Refining a nanobody against a DUF4286 family protein

The target, a DUF4286 family protein from Alphaproteobacteria: MKYARVINIELKSSQDLEIFYKKWEKWLPENMPKAVSRTLVRTSPNSTLMMAVYESEEIAESAREVVQKFFDLASEHMHDVVELHGEVMLD

The starting nanobody: QLQLVESGGGLVQAGGSLRLSCTASGSTYSMGWFRQGPGKEREFVASIFVSTGNTYYVDSVKGRFTISRDNAKNTLYLQMNSLKSEDTAVYYCAAREDWRNWGAKHWGKGTRVTVSS

Co-folded model of the target and the binder:
């Protein structure tokens, strides 16, 4: 069963969002497990929504620590994070 | 609330070693070290995830620093070897008490490390 993770991220400013994005863009290919799809959406000047679909819950689980490590690396730019996850019911 | 108390900072010559400690008052999902050098933003140093034992390091400390944890004492360590002047900073212990904490949630007061040449 495909599995999705959705993370709403509030950055400290629009400038912090730009720096966060540049760091994520560099981080992603070297560190993250392969996803069926991966989307980063700018939802406001200071906010992003990251969405990833994985082939299984196991793969999504293996990505958890890697994303949390990235948030540690980028923490100086971040204000708040809300995470949701679940099975993909329709794709 | 989860409390984090650091110790082990001090003055050391370049090339020397120090070991930092951080004791947590309760359960943690992950713990780590961050540092803030003079005139710099706080930056990530190293982390450990309790259930997996996985460790992560910023590139500038790889091969010189080792993060570890004593589960029985609920104590985090940072062994710092081959210290350089650029390692001079206040070192902060940080923790997540639960995997649902996607950013680091709790911070200690910090312990100062000064590396002299």
């Amino acid at each position: 069963m495909k599995y999705a993770r959705v993370i709403n991220i509030e950055l400290k400013s629009s400038q912090d969002l730009e720096i966060f994005y540049k760091k994520w863009e560099k981080w992603l290919p070297e560190n993250m497990p392969k996803a069926v799809s991966r989307t980063l959406v700018r939802t406001s000047p200071n906010s992003t929504l990251m969405m990833a679909v994985y082939e299984s819950e196991e793969i999504a689980e293996s990505a958890r620590e890697v994303v949390q490590k990235f948030f540690d690396l980028a923490s100086e730019h971040m204000h708040d994070v809300v995470e949701l996850h679940g099975e993909v019911m329709l794709d | 609330q989860l409390q984090l108390v650091e110790s082990g900072g001090g003055l050391v010559q370049a090339g020397g070693s120090l070991r930092l400690s951080c004791t947590a008052s309760g359960s943690t999902y992950s713990m780590g070290w961050f540092r803030q050098g003079p005139g710099k933003e706080r930056e990530f140093v190293a982390s450990i995830f309790v259930s997996t034992g996985n460790t992560y390091y910023v590139d500038s400390v790889k091969g010189r620093f080792t993060i570890s944890r004593d589960n029985a004492k609920n104590t985090l360590y940072l062994q710092m070897n081959s210290l350089k002047s650029e390692d001079t900073a206040v070192y902060y212990c940080a923790a997540r008490e639960d995997w649902r904490n996607w950013g680091a949630k709790h911070w200690g007061k910090g312990t100062r490390v000064t590396v002299s040449s």

The site centres on a target helix bearing Arg64, Glu65, Gln68, Lys69 and Asp72. Beside these polar residues, the target's Val67 and Phe71 form a hydrophobic patch with strand residues Ile7 and Val81.

Nothing here is measured: structures and binding effects alike are computed predictions. Each round makes substitutions in the nanobody and is compared with the working design, the best so far. Numbering is sequential along each chain and follows no antibody scheme.

What does proline in place of Trp99 do? It ranks far lower. Tryptophan lies against target Arg64 and His85, with a backbone hydrogen bond to Gln68. Proline removes the large ring and constrains the loop, and no reliable complex is predicted.

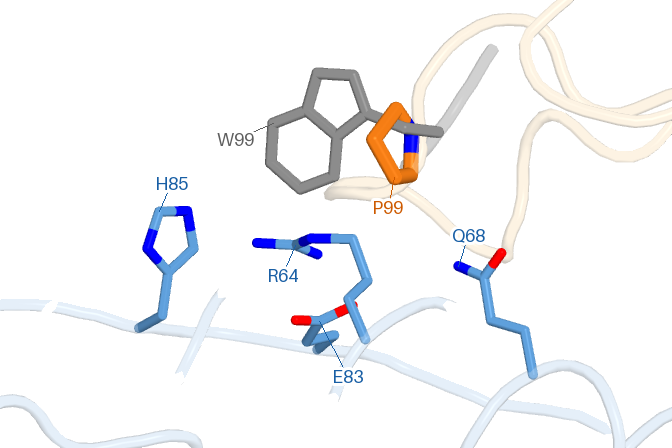
Proline (orange) in place of Trp99 (gray), with target Arg64, Gln68 and His85 (blue). Only one of the repeated predictions is pictured each time, with dashes for its possible hydrogen bonds; the text follows the consensus of the predictions, so the two can differ.

How about tyrosine in place of both Thr52 and Arg96, with leucine in place of Trp102? This scores far below the working design. The original side chains supply a hydrogen bond to target Glu65, a salt bridge to Asp72 and cover for the hydrophobic patch. The variant's placement is uncertain, and no single substitution can be blamed.

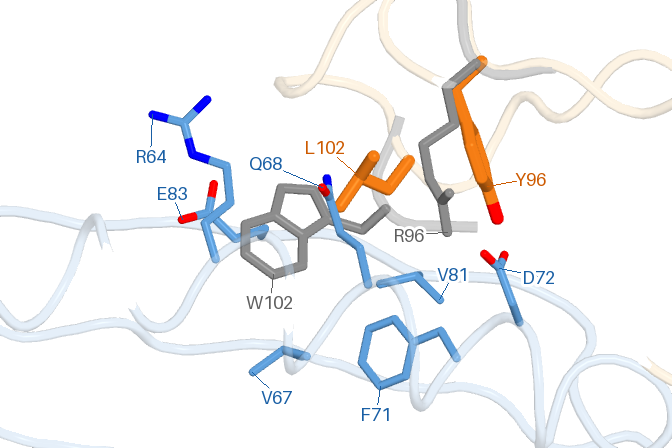
Leu102 and Tyr96 overlaid on the earlier pose, near target Gln68, Phe71 and Asp72.

What about glutamine in place of Trp102? It is predicted to weaken binding greatly. Tryptophan spans the target's helix and strands, touching Ile7, Val67, Phe71 and Val81. Smaller, polar glutamine probably cannot cover that surface.

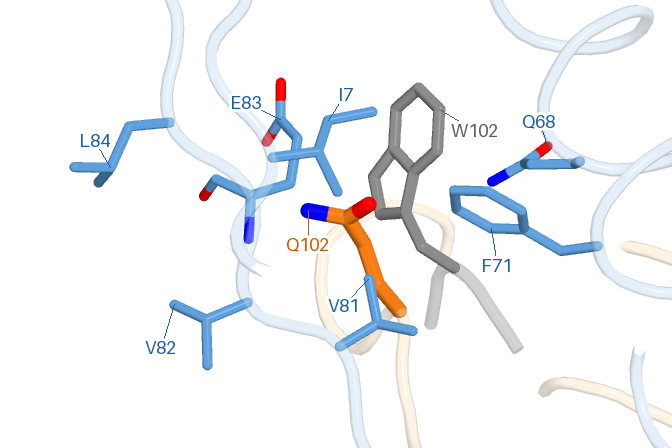
Gln102 overlaid on the earlier pose, near target Ile7, Phe71 and Val81.

How do glycine in place of Ser47 and phenylalanine in place of Tyr56 fare? They rank far lower. Serine only grazes target Asp72, while tyrosine rests on Lys69. Both lose a hydroxyl, but without a dependable model the contacts leave the drop unexplained.

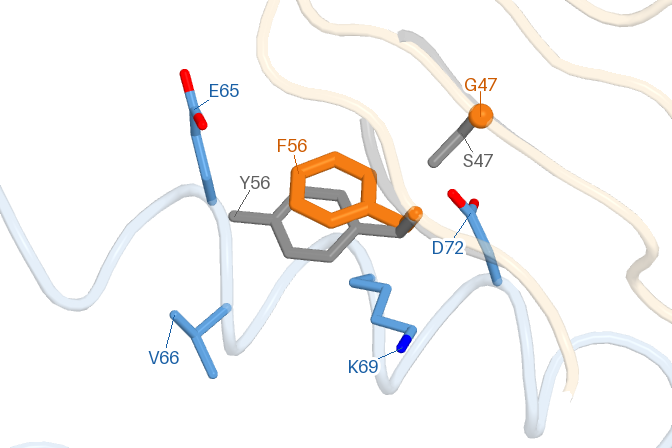
Phe56 and Gly47 overlaid on the earlier pose, near target Lys69 and Asp72.

What follows from phenylalanine in place of Tyr29 and arginine in place of Ala104? The result is a much poorer predicted binder. Phenylalanine lacks the hydroxyl for tyrosine's hydrogen bond to target Gln68, and arginine adds bulk where alanine just brushes Asp72. Either could be responsible.

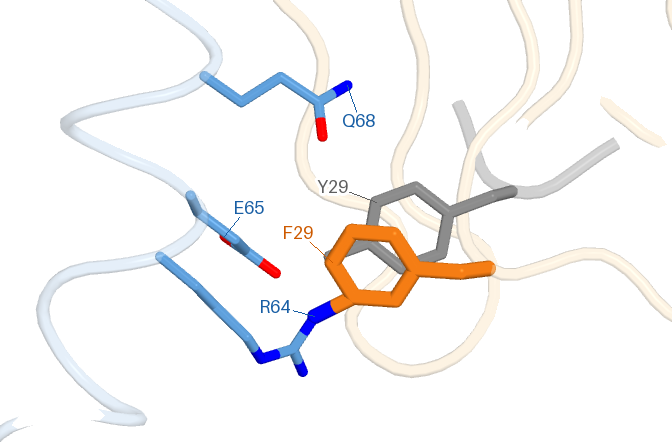
Phenylalanine in place of Tyr29, with target Arg64, Glu65 and Gln68.

And valine in place of Thr52? It is far inferior by the score. Threonine touches target Glu65 and hydrogen-bonds to it. Valine has nearly the same shape but yields no trustworthy pose, suggesting that the hydroxyl matters.

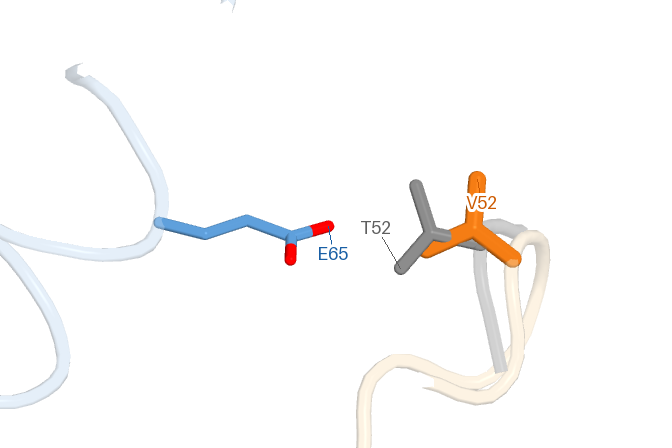
Val52 overlaid on the earlier pose, near target Glu65.

What happens with serine in place of Asn54 and aspartate in place of Asn101? The pair ranks higher and enters the working design. Position 54 trades a hydrogen bond to target Glu65 for one to Lys69, and position 101 goes from grazing Gln68 to a backbone hydrogen bond with it. Either may help, apparently outweighing the new approach of binder Glu43 to the similarly charged target Glu76.

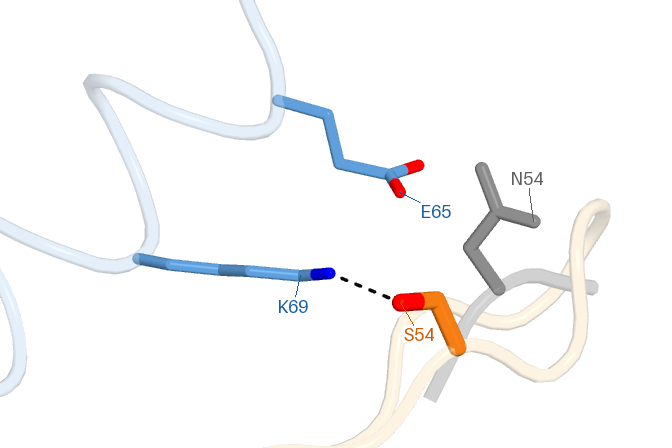
Serine in place of Asn54, with target Glu65 and Lys69.

How about leucine in place of Tyr29 and tyrosine in place of Phe49? They score far below the new working design. Leucine cannot keep the hydrogen bond to target Gln68, and an added hydroxyl may crowd the ring lying along Glu65, Gln68 and Lys69. The model is too uncertain to say which matters.

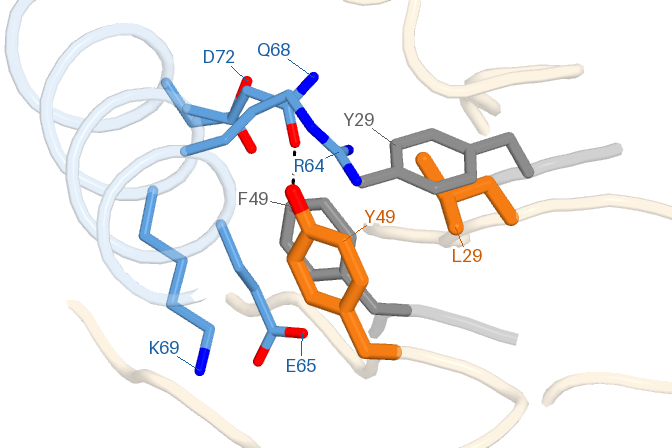
The Tyr49 and Leu29 substitutions, with target Glu65, Gln68 and Lys69.

What does proline in place of Tyr29 do? Predicted binding weakens sharply. Tyrosine's packing and hydrogen bond with target Gln68 vanish, and proline makes no lasting contact. Binder Phe34 and Thr52 also lose packing, and Ser54 its bond to target Lys69. New hydrogen bonds from binder Tyr56 to target Asp72 and binder Trp102 to target Glu83 evidently do not compensate.

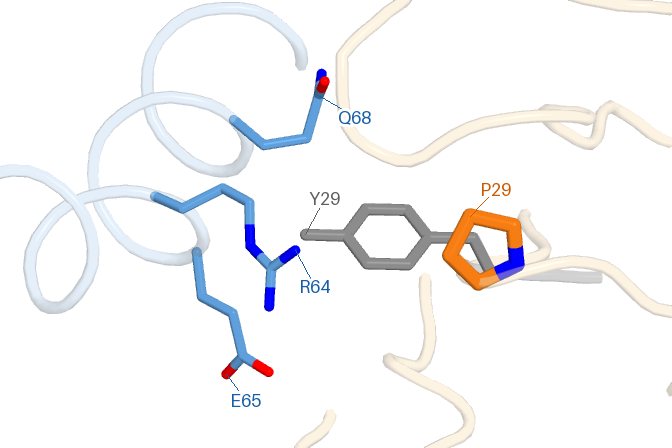
Proline in place of Tyr29, with target Arg64, Glu65 and Gln68.

What of arginine in place of Phe49, methionine in place of Tyr56 and lysine in place of Arg96? Together they rank far lower. Flexible chains replace the rings against the target's main helix and Trp27, while lysine keeps the charge but may not reach both Gln68 and Asp72 as arginine does. These effects cannot be separated.

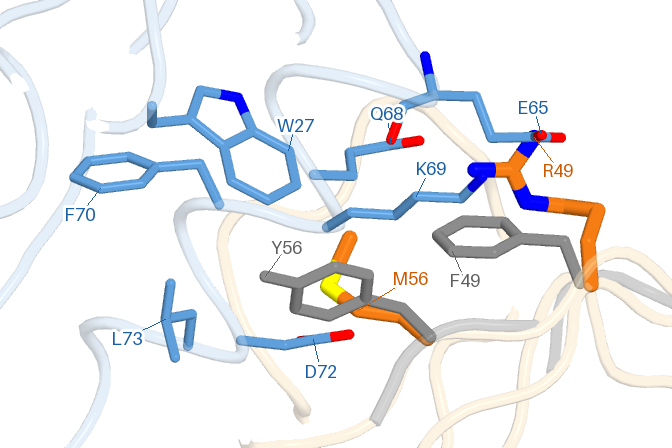
Arg49 and Met56 overlaid on the earlier pose, near target Trp27, Glu65 and Lys69.

How does glutamine in place of Trp102 fare with Ser54 and Asp101 present? It is again far inferior by the score. No convincing complex emerges, reinforcing the inference that the patch around target Phe71 and Val81 needs a broad nonpolar partner.

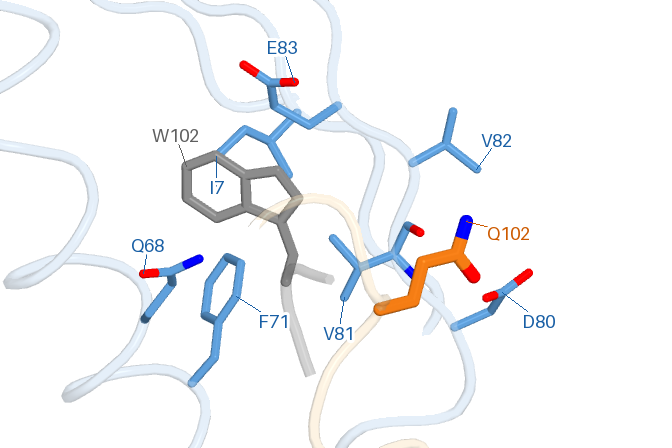
Gln102 overlaid on the earlier pose, near target Phe71, Val81 and Glu83.

And leucine in place of Asp101? This makes a much poorer predicted binder. The old hydrogen bond to target Gln68 involves backbone, so it does not directly explain the loss. Aspartate may help shape the loop.

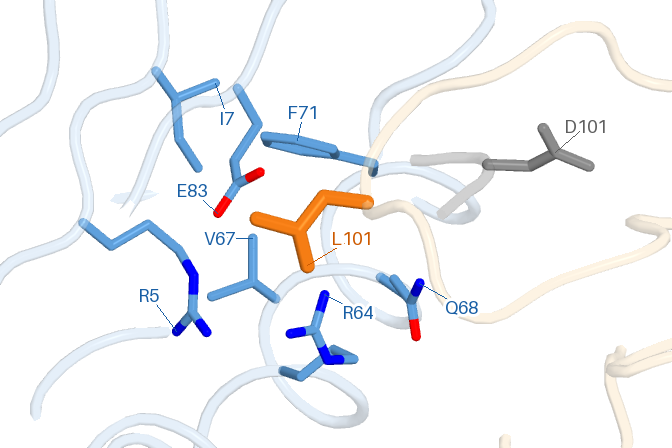
Leu101 overlaid on the earlier pose, near target Val67, Gln68 and Phe71.

What comes of threonine in place of Arg96? It scores far below the working design. Arginine lies against target Gln68, hydrogen-bonds to its backbone and pairs with Asp72. Short, neutral threonine cannot form that salt bridge and probably falls short of Gln68.

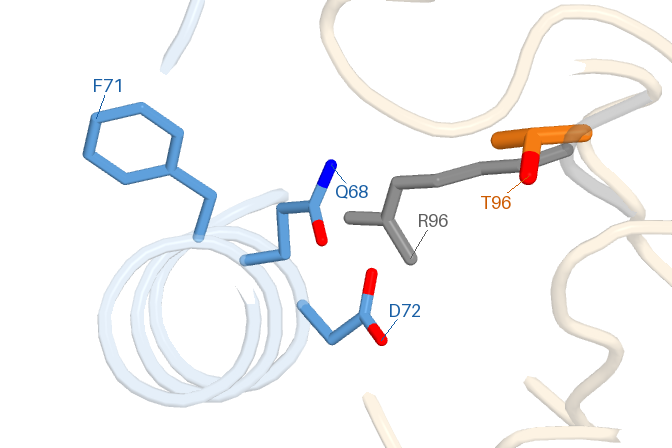
Thr96 overlaid on the earlier pose, near target Gln68 and Asp72.

How about tyrosine in place of both Phe49 and Asp101, with histidine in place of Thr52? The combination ranks far lower. Each side chain grows, possibly disturbing the fit and hydrogen bonds around target Glu65 and Gln68, though the new contacts cannot be read reliably.

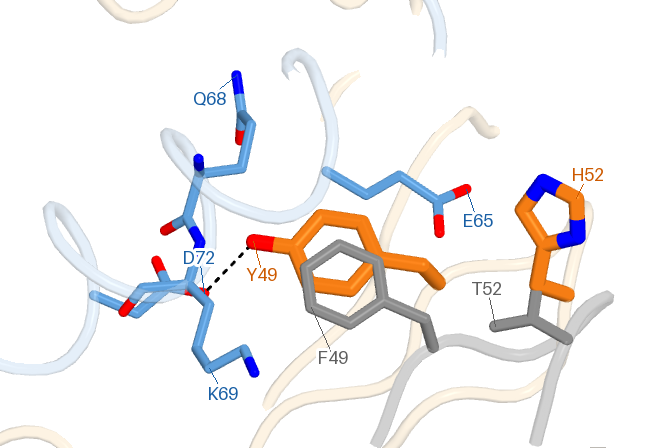
The Tyr49 and His52 substitutions, with target Glu65, Gln68 and Lys69.

What happens with histidine in place of Tyr56 and tyrosine in place of both Arg96 and Trp102? Binding is predicted to weaken greatly. The salt bridge to target Asp72 becomes impossible, and smaller rings replace those on Trp27 and the hydrophobic patch. Tyrosine at 102 cannot be judged separately.

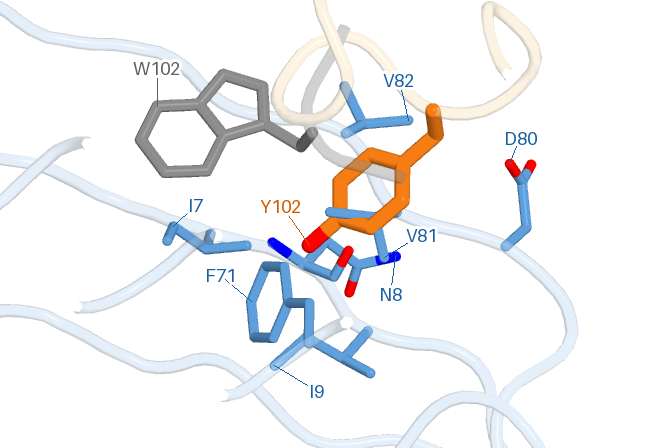
Tyr102 overlaid on the earlier pose, near target Ile7, Phe71 and Val81.

What does proline in place of Trp99 do in the current working design? It ranks higher and is carried forward. Packing against target Arg64 and His85 gives way to a backbone hydrogen bond with Arg64, while the bond to Gln68 remains. Only Ser54 and Asp101 distinguish this variant from the first round's, so they change proline's effect, perhaps by favoring a loop shape it can stabilize.

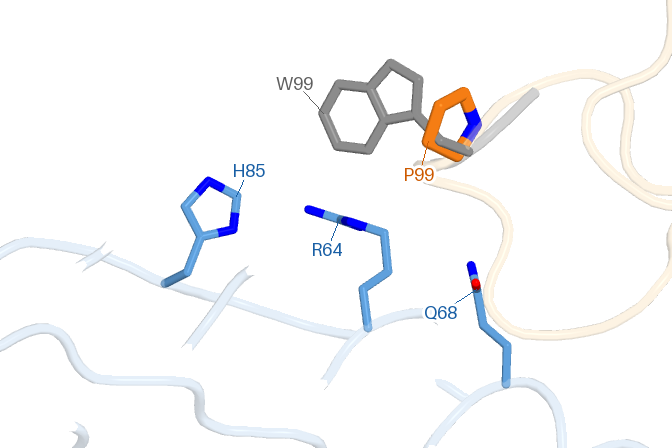
Proline in place of Trp99, with target Arg64, Gln68 and His85.

How do histidine in place of Tyr29 and threonine in place of Ser54 fare? They are far inferior by the score. Their respective hydrogen bonds to target Gln68 and Lys69 survive, but the pose moves, position 29 stops packing against Gln68, and binder Tyr56 leaves target Lys69. Hydrogen bonds alone seem insufficient.

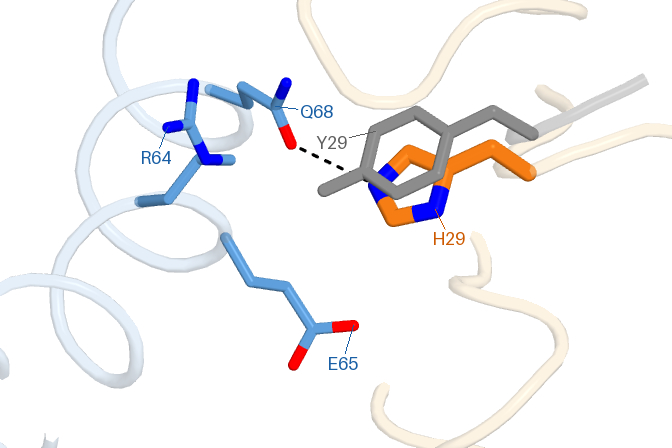
Histidine in place of Tyr29, with target Arg64, Glu65 and Gln68.

What about aspartate in place of Arg100 and leucine in place of Gly103? The pair ranks far lower. Arginine only skims target Arg64, glycine has no persistent contact, and the variant cannot be placed with confidence. The contacts offer no explanation.

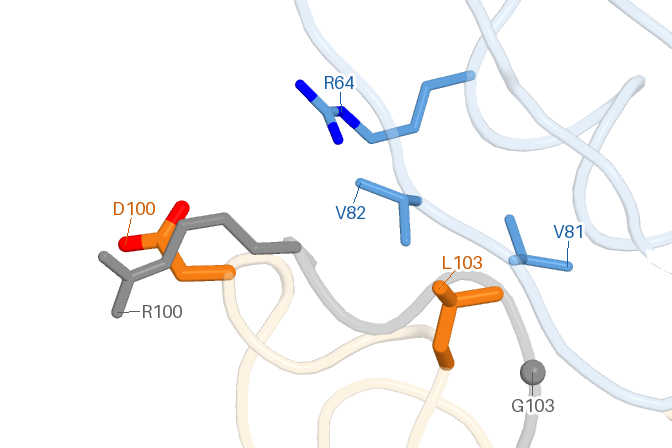
Asp100 and Leu103 overlaid on the earlier pose, near target Arg64 and Val81.

And aspartate in place of Arg100 and leucine in place of Gly103, plus methionine in place of Ala104? This scores above the working design, and all three are kept. Aspartate replaces a like charge near target Arg64 with a salt bridge, and binder Pro99 now rests on that arginine too. Leucine adds nonpolar bulk against target Phe71, Met78, Asp80 and Val81. Methionine is the only difference from the previous round, so it tips the result in this combination, although its faint contact with target Asp72, where alanine had nothing steady, does not explain why.

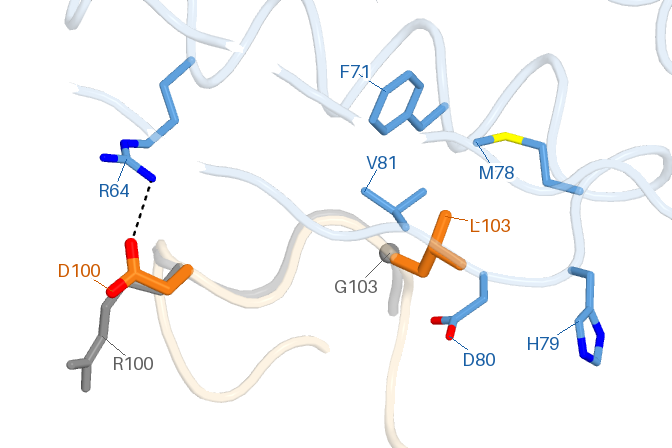
The Leu103 and Asp100 substitutions, with target Arg64, Phe71, Met78 and Val81.

The best design overall carries Ser54, Pro99, Asp100, Asp101, Leu103 and Met104. It ranks far higher than the start, and its interface is confidently predicted.

Its sequence: QLQLVESGGGLVQAGGSLRLSCTASGSTYSMGWFRQGPGKEREFVASIFVSTGSTYYVDSVKGRFTISRDNAKNTLYLQMNSLKSEDTAVYYCAAREDPDDWLMKHWGKGTRVTVSS

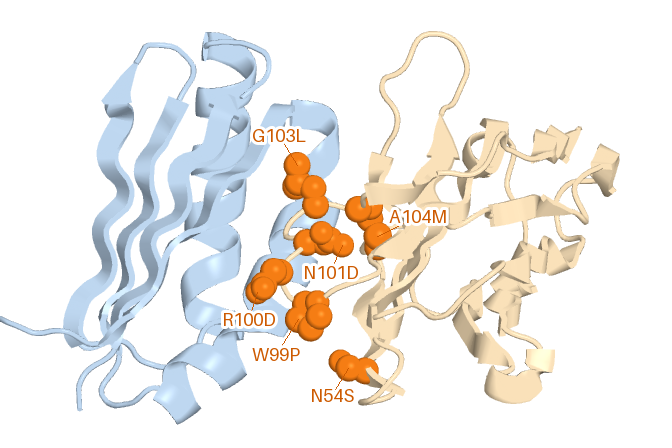
The whole final complex, with the target pale blue, the binder pale orange and the substituted side chains as orange spheres.

For this target, the predictions favor large nonpolar side chains over the patch around Phe71 and Val81, supplied by binder Trp102 and Leu103. Along the target helix they favor well-placed polar partners from the binder: Asp100 for Arg64, Thr52 for Glu65, Tyr29 for Gln68, Ser54 for Lys69 and Arg96 for Asp72. Binder Phe34, Phe44, Phe49 and Tyr56 add aromatic packing, while Pro99 and Asp101 make backbone hydrogen bonds.

The single substitutions to avoid, by these predictions, are glutamine at 102, threonine at 96, valine at 52, proline at 29 and leucine at 101. Some choices are favored only in company: Pro99 with Ser54 and Asp101 present, and Asp100 and Leu103 alongside Met104.